Binding a Charged Helical Surface of Dephospho-CoA Kinase

A surface rich in charged side chains poses a chemical problem: its groups are well solvated, and a binder must repay the cost of displacing their water. The site considered here, on dephospho-CoA kinase from Chlamydia pneumoniae, is largely helical and mixes arginines and glutamates with nonpolar residues. The binder is an 86-residue helical miniprotein. All structures and binding effects described here are computed, not measured.

Target sequence: MLKLLKVSITGDLSSGKTEACQVFQELGAYVVSADEISHSFLIPHTRIGRRVIDLLGSDVVVDGAFDAQAIAAKVFYNSVLLQGLEAILHPEVCRIIEEQYHQSIQDGNYPLFVAEVPLLYEIHYAKWFDSVILVMANEDIRRERFMKKTGRSSEDFDQRCSRFLNVEEKLAQADVVVENNGTKKELHQKIEEYFYALKGAL

Starting binder: MTKEEILEQLEIFGPNYAYSLEQTLVSLFGVSEENAQKIDEIGLKAEDGWDESFLILDALLEVVDEETKKIVEEIKKKVEELKAKQ

Folding the sequences together gives this model.
Amino acid sequence: MLKLLKVSITGDLSSGKTEACQVFQELGAYVVSADEISHSFLIPHTRIGRRVIDLLGSDVVVDGAFDAQAIAAKVFYNSVLLQGLEAILHPEVCRIIEEQYHQSIQDGNYPLFVAEVPLLYEIHYAKWFDSVILVMANEDIRRERFMKKTGRSSEDFDQRCSRFLNVEEKLAQADVVVENNGTKKELHQKIEEYFYALKGAL
Amino acid sequence: MTKEEILEQLEIFGPNYAYSLEQTLVSLFGVSEENAQKIDEIGLKAEDGWDESFLILDALLEVVDEETKKIVEEIKKKVEELKAKQ
């Protein structure tokens, strides 16, 4: 059976994971995103959607669709509801990632399979991947990026970050660390070097 | 996806794996679109994720061949074991 190298990109809120994934995609990798996958199947009248409504209440549905702000409001200060929501979503996210991996092999034209998984270590999914890239940036830089992009408060940033494992635990487990404290061009160059290092090792 | 990998997913996600388990097995066993739809409707009637797992596994047993039934029964046994530890 042909095997395609499986790489995960993870990192804390606003570290630049999505930009790193975009670089891999431009280089020809088959790229998937856990957040995009979750968004695509989270539909009210499906089996998973009904379980989310049972957990959070019907008021998280507005005009026939899940309202991200309503969901966020329900789980923001309630770790039990947040954990319940994640438990409902993560199994299907993981299944679809693996389905996409098999699709990438059938297509036969990709040098690498890459998945963006923000909660990789928190949901204990790292073992499925051949290599894990941790994208890091200084907390002050990530906070500034988050507030500028979203318009949300510094306190909102702190609350959202509380669900991540600490940096030291992630550093001990990551195969590669990419620092993203500078420009987009610098990030692009670092990812490109890593991409060709992976191809050369194959 | 192998049986061993499915059992590992059950260990990790427990009752929350029921829908993903169904989708995995329907694909793995080549269940017809008509039967897959019937199984999905049965899963909708579940009261919780454990019930959902038992309902879809029992429905699968009605539509798979005898060799495949052995695999489904083994998965069902694992679900029973995990629920008993709850």

In the starting model, the binder's second helix lays Asn16, Tyr19, Ser20 and Gln23 against the target, with Phe13 and Leu44 packing on either side. Binder residues Glu22, Asp40 and Glu52 form salt bridges with target Arg47. Each trial mutates the template, meaning the best design so far, and is compared with it.

(1) D40S is expected to reduce affinity sharply. Asp40, on the binder's third helix, pairs with target Arg47, and with serine there the complex cannot be modelled reliably. A short, neutral hydroxyl is probably a poor substitute for a carboxylate, even with other acids nearby.

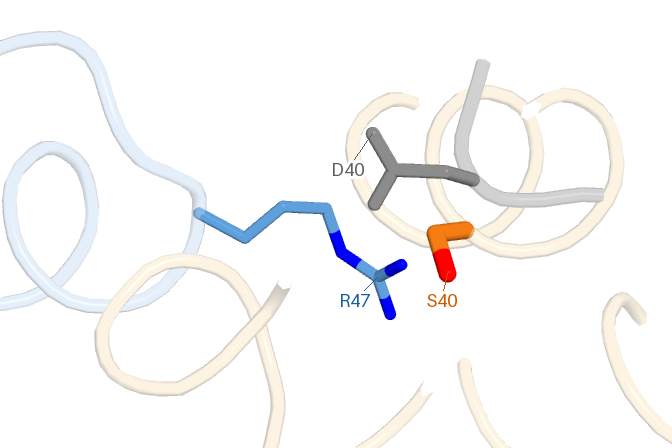
D40S near target Arg47, with the variant overlaid on the template's pose; in close-ups the old side chain is gray, the new one orange and the target's residues blue. Only one of the repeated predictions is pictured each time, with dashes for its possible hydrogen bonds; the text goes by what most predictions agree on, which may be fewer bonds.

(2) S20W is also expected to reduce affinity greatly. Binder Ser20 fits against target Pro91 and Arg95 and hydrogen-bonds to both the side chain and backbone of Glu92. The variant has no dependable binding mode, plausibly because the indole is too bulky and cannot reproduce those bonds.

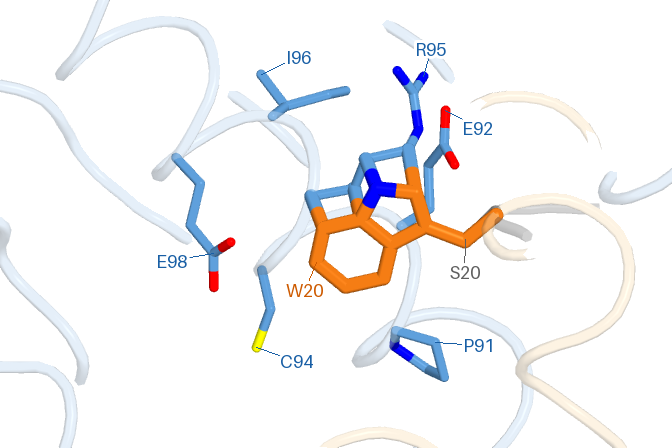
S20W among target Pro91, Glu92, Cys94 and Arg95.

(3) Q9R is expected to enhance affinity. On the binder's first helix, Gln9 only grazes target Glu98, whereas arginine forms a salt bridge with it. Greater reach and a complementary charge probably account for the gain, and this design becomes the template.

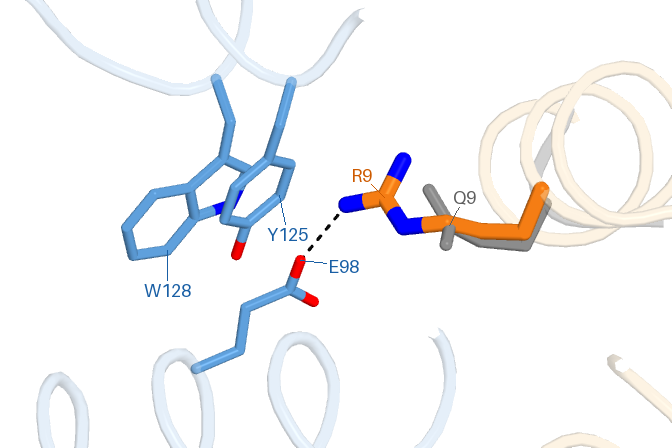
Q9R with target Glu98, Tyr125 and Trp128.

(4) With R9S/F13Y, a reduction in affinity is expected. Serine gives up the bridge to target Glu98, while binder Tyr13 still meets target His90 and Pro91 but loses the contact that phenylalanine makes with Cys94 in this template. Either mutation could contribute, and Arg9 and Phe13 are retained.

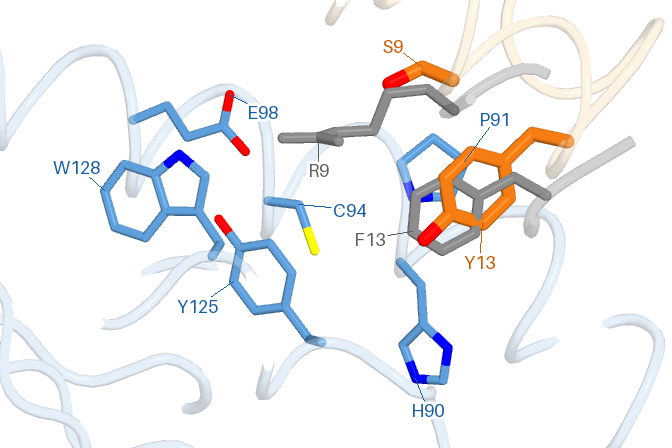
R9S/F13Y with target His90, Pro91, Cys94 and Glu98.

(5) S27K/L44Y is expected to enhance affinity. On the binder's third helix, Leu44 rests against target Arg47 and Arg50; tyrosine keeps these contacts, adds Thr46, and hydrogen-bonds to the backbone of His45 and Arg47. On the second helix, Lys27 just reaches target Glu99, where serine had no lasting contact. Broader packing and charge complementarity may both help, but their shares cannot be separated. Both mutations enter the template.

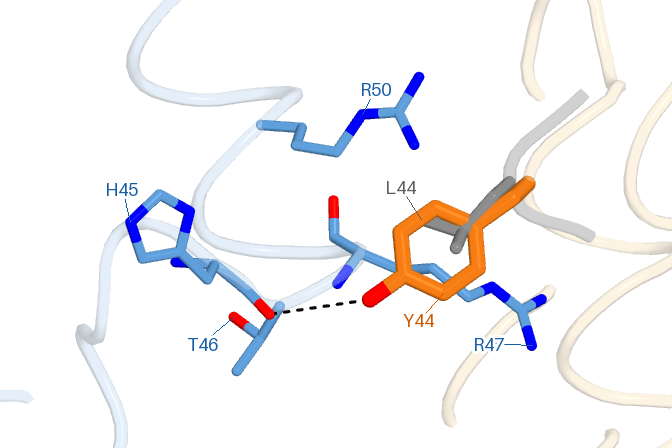
L44Y with target His45, Thr46, Arg47 and Arg50.

(6) For Y44E/E52S, the expected reduction in affinity is large. Binder Glu44 gains a salt bridge to target Arg50 but forfeits the tyrosine's hydrogen bonds and its packing on Thr46. On the fourth helix, Ser52 offers a hydrogen bond to target Arg47 in place of salt bridges to Arg47 and Arg51. The new interactions, including one from binder Ser20 to the backbone of target Pro91, apparently fall well short of compensating.

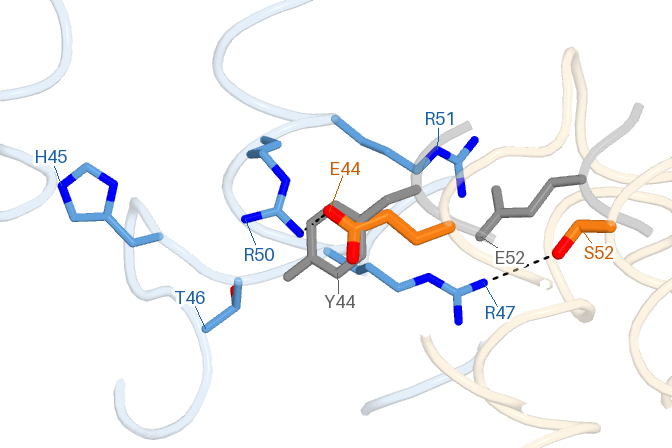
Y44E/E52S with target Thr46, Arg47, Arg50 and Arg51.

(7) F13Y/Q23E is expected to reduce affinity. Binder Tyr13 keeps target Pro91 but loses His90, and Glu23 lies against target Arg95 as glutamine does, without forming a salt bridge. Elsewhere, binder Tyr44 loses its hold on target His45 and Thr46. The added hydroxyl and charge may cost desolvation without finding partners, though neither is tested alone.

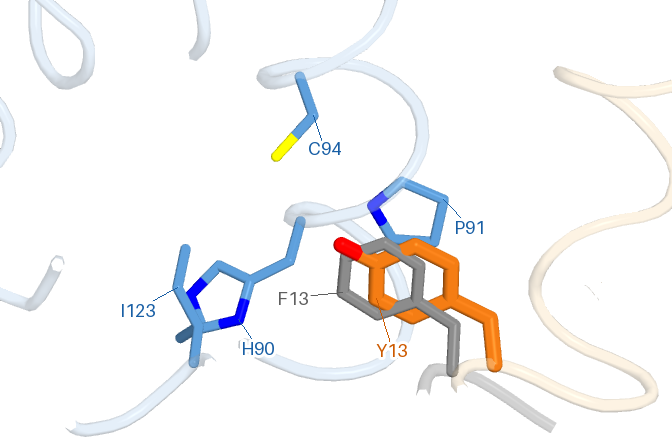
F13Y with target His90, Pro91 and Cys94.

(8) Affinity is expected to fall with I39V/Y44D. Binder Val39 loses the isoleucine's marginal contact with target Arg47. Asp44 forms salt bridges with target Arg47 and Arg50, yet surrenders the tyrosine's contacts with His45 and Thr46. Together with trial 6, this suggests that a broad packing surface suits position 44 better than a negative charge.

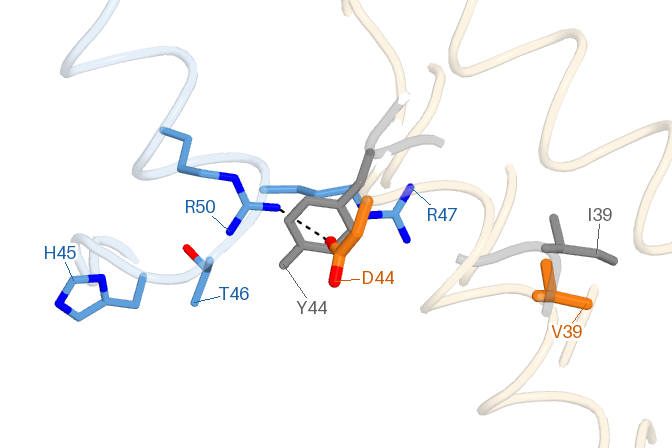
I39V/Y44D with target His45, Thr46, Arg47 and Arg50.

(9) S20V is expected to reduce affinity. Valine fits against target Pro91, Glu92 and Arg95 but cannot make the serine's hydrogen bonds to Glu92. The contacts of binder Gln23 with target Arg95 and of binder Tyr44 with target His45 also disappear. Since even this modest replacement is unfavorable, the hydroxyl probably matters as well as the small size.

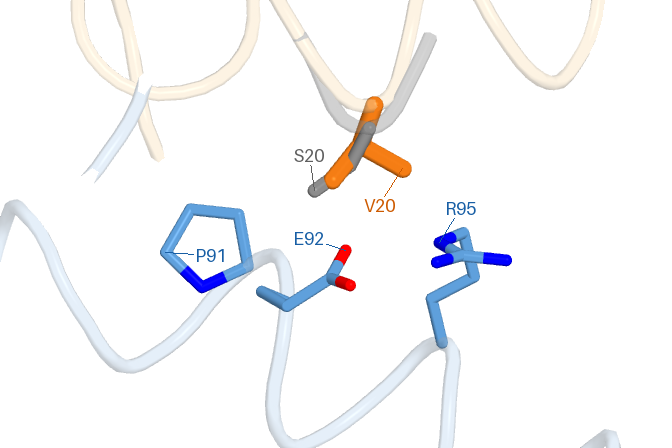
S20V with target Pro91, Glu92 and Arg95.

(10) I42A is expected to leave affinity essentially unchanged. Neither side chain at this position on the binder's third helix makes a persistent contact with the target, which is consistent with the neutral result. The template keeps Ile42.

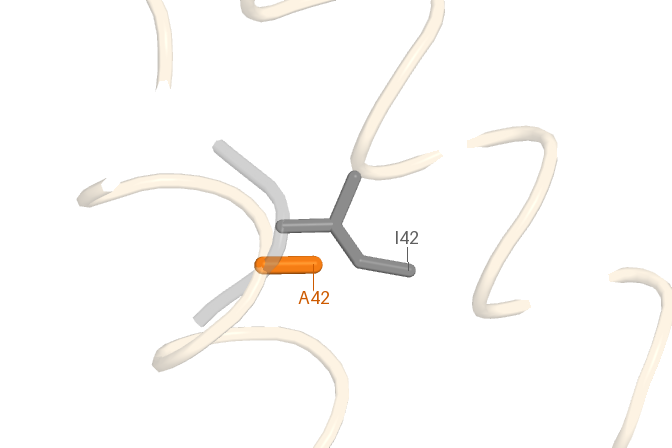
I42A, with no target residue near enough to be drawn.

(11) Y44E/E52F is expected to reduce affinity severely. It removes the binder's ring from target Thr46, Arg47 and Arg50, along with the carboxylate that pairs with Arg47 and Arg51. No reliable complex emerges, so the new contacts are unknown, but the acid and the aromatic ring do not appear interchangeable between these positions.

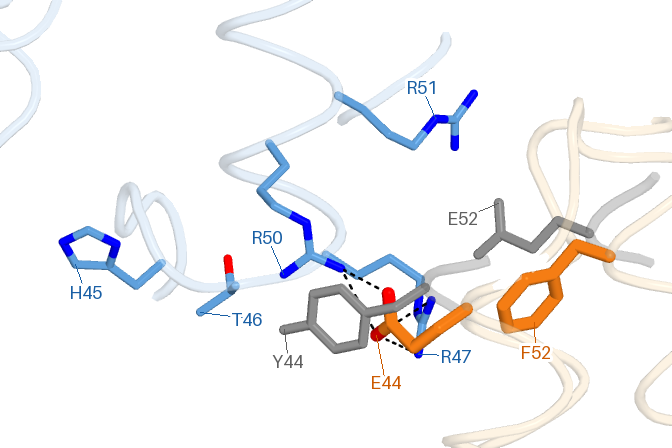
Y44E/E52F with target Thr46, Arg47, Arg50 and Arg51.

(12) A large reduction in affinity is expected from Y19M. Methionine, on the binder's second helix, touches the same target residues as tyrosine: Arg47, Ile48 and Glu92. Binder Asn16, Ser20 and Tyr44 even gain interactions, so the contacts do not explain the result. A rigid, flat ring may simply fill this space better than a flexible chain.

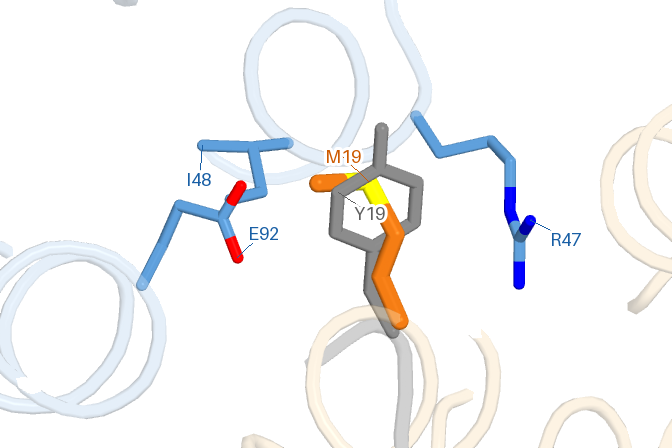
Y19M with target Arg47, Ile48 and Glu92.

(13) Q23E/G49R is expected to reduce affinity markedly. In the template, binder Gln23 lies against target Arg95 and Gly49 brushes target Arg51; the variant cannot be placed with confidence. Because Q23E still permits a complex in trial 7, crowding or repulsion between the new arginine and Arg51 is a plausible, though unproven, contributor.

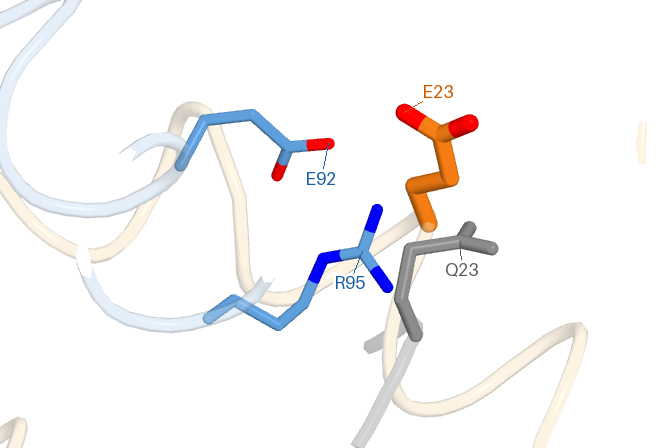
Q23E with target Glu92 and Arg95.

(14) With Y17F/E22D, affinity is expected to drop steeply. Both positions lie on the binder's second helix, where Tyr17 skims target Pro91 and Glu22 bridges to target Arg47. The variant yields no trustworthy arrangement. Aspartate may be too short to reach the arginine, although the missing tyrosine hydroxyl could also matter.

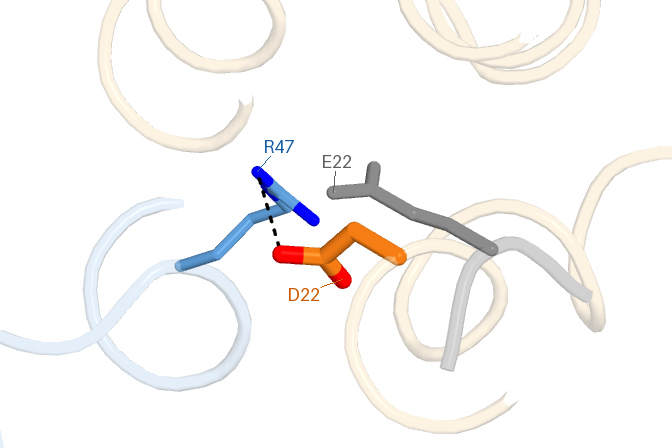
E22D with target Arg47.

(15) F13V/D48Q is expected to reduce affinity greatly. Binder Phe13 covers target His90 and Pro91, while Asp48, in a binder loop, hydrogen-bonds through its backbone to target Arg51. The variant's binding mode is uncertain. Valine offers less packing surface, and glutamine removes a negative charge near the arginine, so either might be responsible.

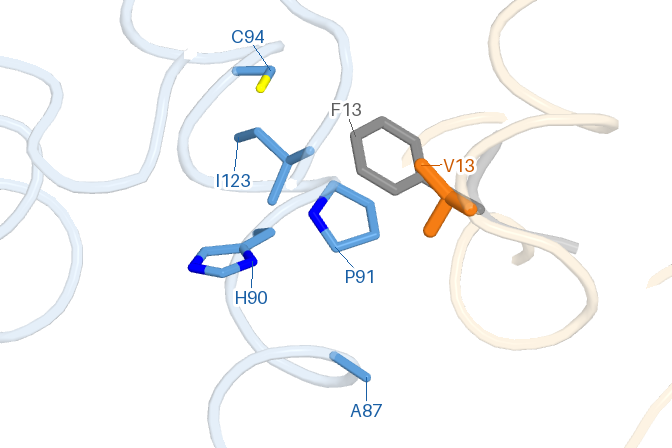
F13V near target Ala87, His90, Pro91 and Cys94, with the variant overlaid on the template's pose.

(16) For S20K/G43N, too, a large reduction in affinity is expected. Lysine replaces the binder's hydroxyl at target Glu92, and asparagine adds a side chain where binder Gly43 lightly touches target Arg47. No credible complex is obtained. Crowding at position 20 would agree with trial 2, but G43N may share the responsibility.

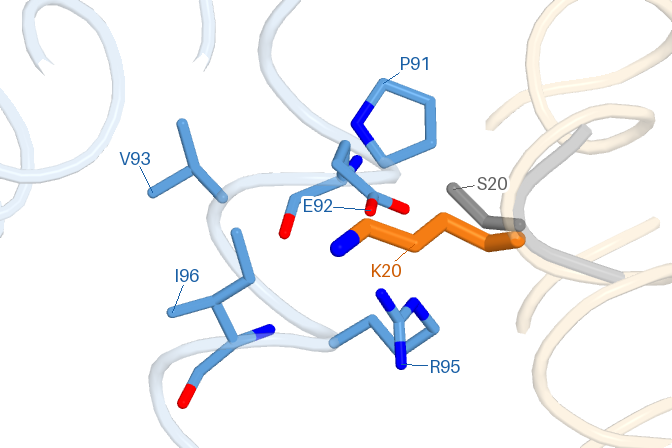
S20K near target Pro91, Glu92 and Arg95, with the variant overlaid on the template's pose.

(17) Y44F is expected to have little effect on affinity. Phenylalanine preserves the packing on target Thr46, Arg47 and Arg50. The hydrogen bonds to His45 and Arg47 vanish, while one forms from the binder's backbone to Arg50. The ring therefore seems more important than its hydroxyl, and the template retains Tyr44.

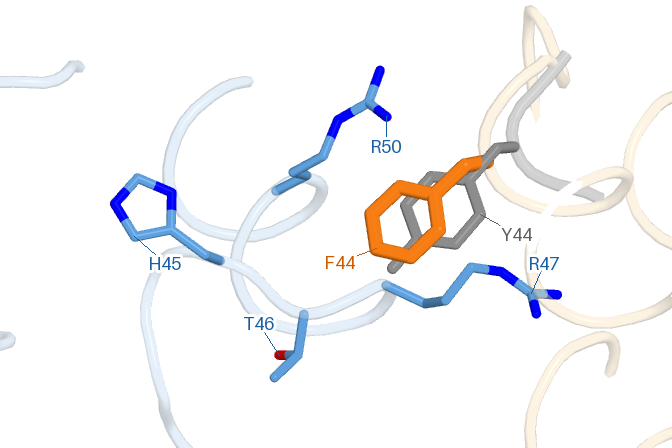
Y44F with target His45, Thr46, Arg47 and Arg50.

(18) F13W/A36K is expected to enhance affinity. Binder Trp13 lies against target Pro91 and Cys94, whereas phenylalanine meets His90 and Pro91. Position 36, on the third helix, has no stable target contact as either alanine or lysine. A better fit of the larger ring is a reasonable inference, although an indirect effect of Lys36 cannot be excluded. Both mutations are carried forward.

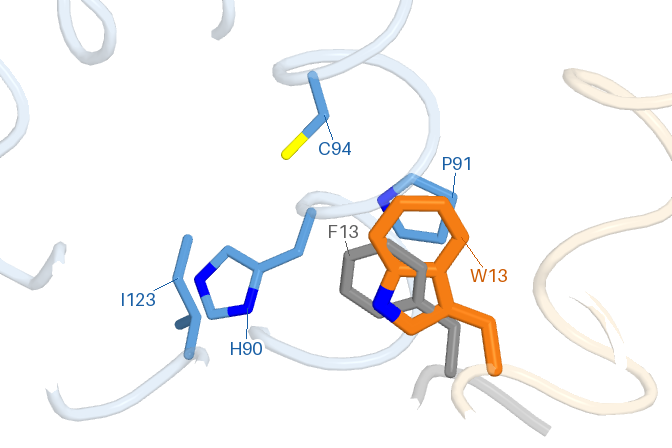
F13W with target His90, Pro91 and Cys94.

The best design overall carries Q9R/F13W/S27K/A36K/L44Y and is expected to have much higher affinity than the starting binder. In its confidently modelled interface, binder Glu8, Arg9 and Lys27 form salt bridges with target Lys127, Glu98 and Glu99, respectively, and binder Asn16 hydrogen-bonds to target Arg51.

Final binder: MTKEEILERLEIWGPNYAYSLEQTLVKLFGVSEENKQKIDEIGYKAEDGWDESFLILDALLEVVDEETKKIVEEIKKKVEELKAKQ

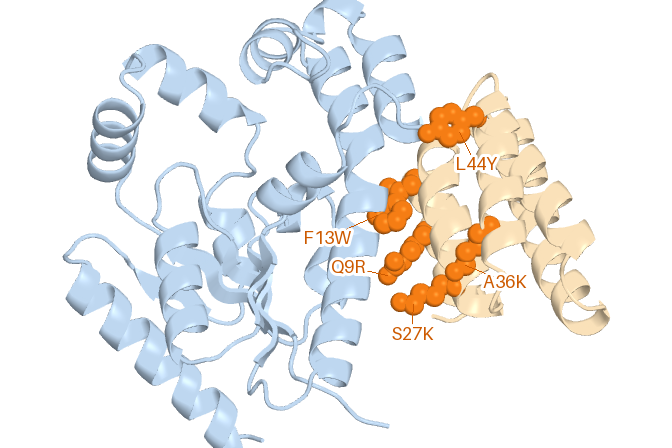
The final complex, with the target pale blue, the binder pale orange and side chains that differ from the start shown as orange spheres.

The predictions favor a binder that surrounds target Arg47 with carboxylates from Glu22, Asp40 and Glu52, of which Asp40 has the most direct support. They also favor three aromatic side chains: tyrosine at 19 against target Arg47, Ile48 and Glu92; tyrosine or phenylalanine at 44 across Thr46, Arg47 and Arg50; and, on evidence from paired mutations, tryptophan at 13 against Pro91 and Cys94. Position 20 is best served by a small hydrogen-bonding serine at target Glu92. At the margin, arginine at 9 complements target Glu98, and lysine at 27 may do likewise for Glu99.

The models argue against bulky or nonpolar residues at 20, methionine at 19, and removing or shortening the acids around Arg47. Proximity to a target arginine is not sufficient reason to add an acid: every variant with a new one at 23 or 44 is predicted to bind more weakly, although each also carries a second mutation.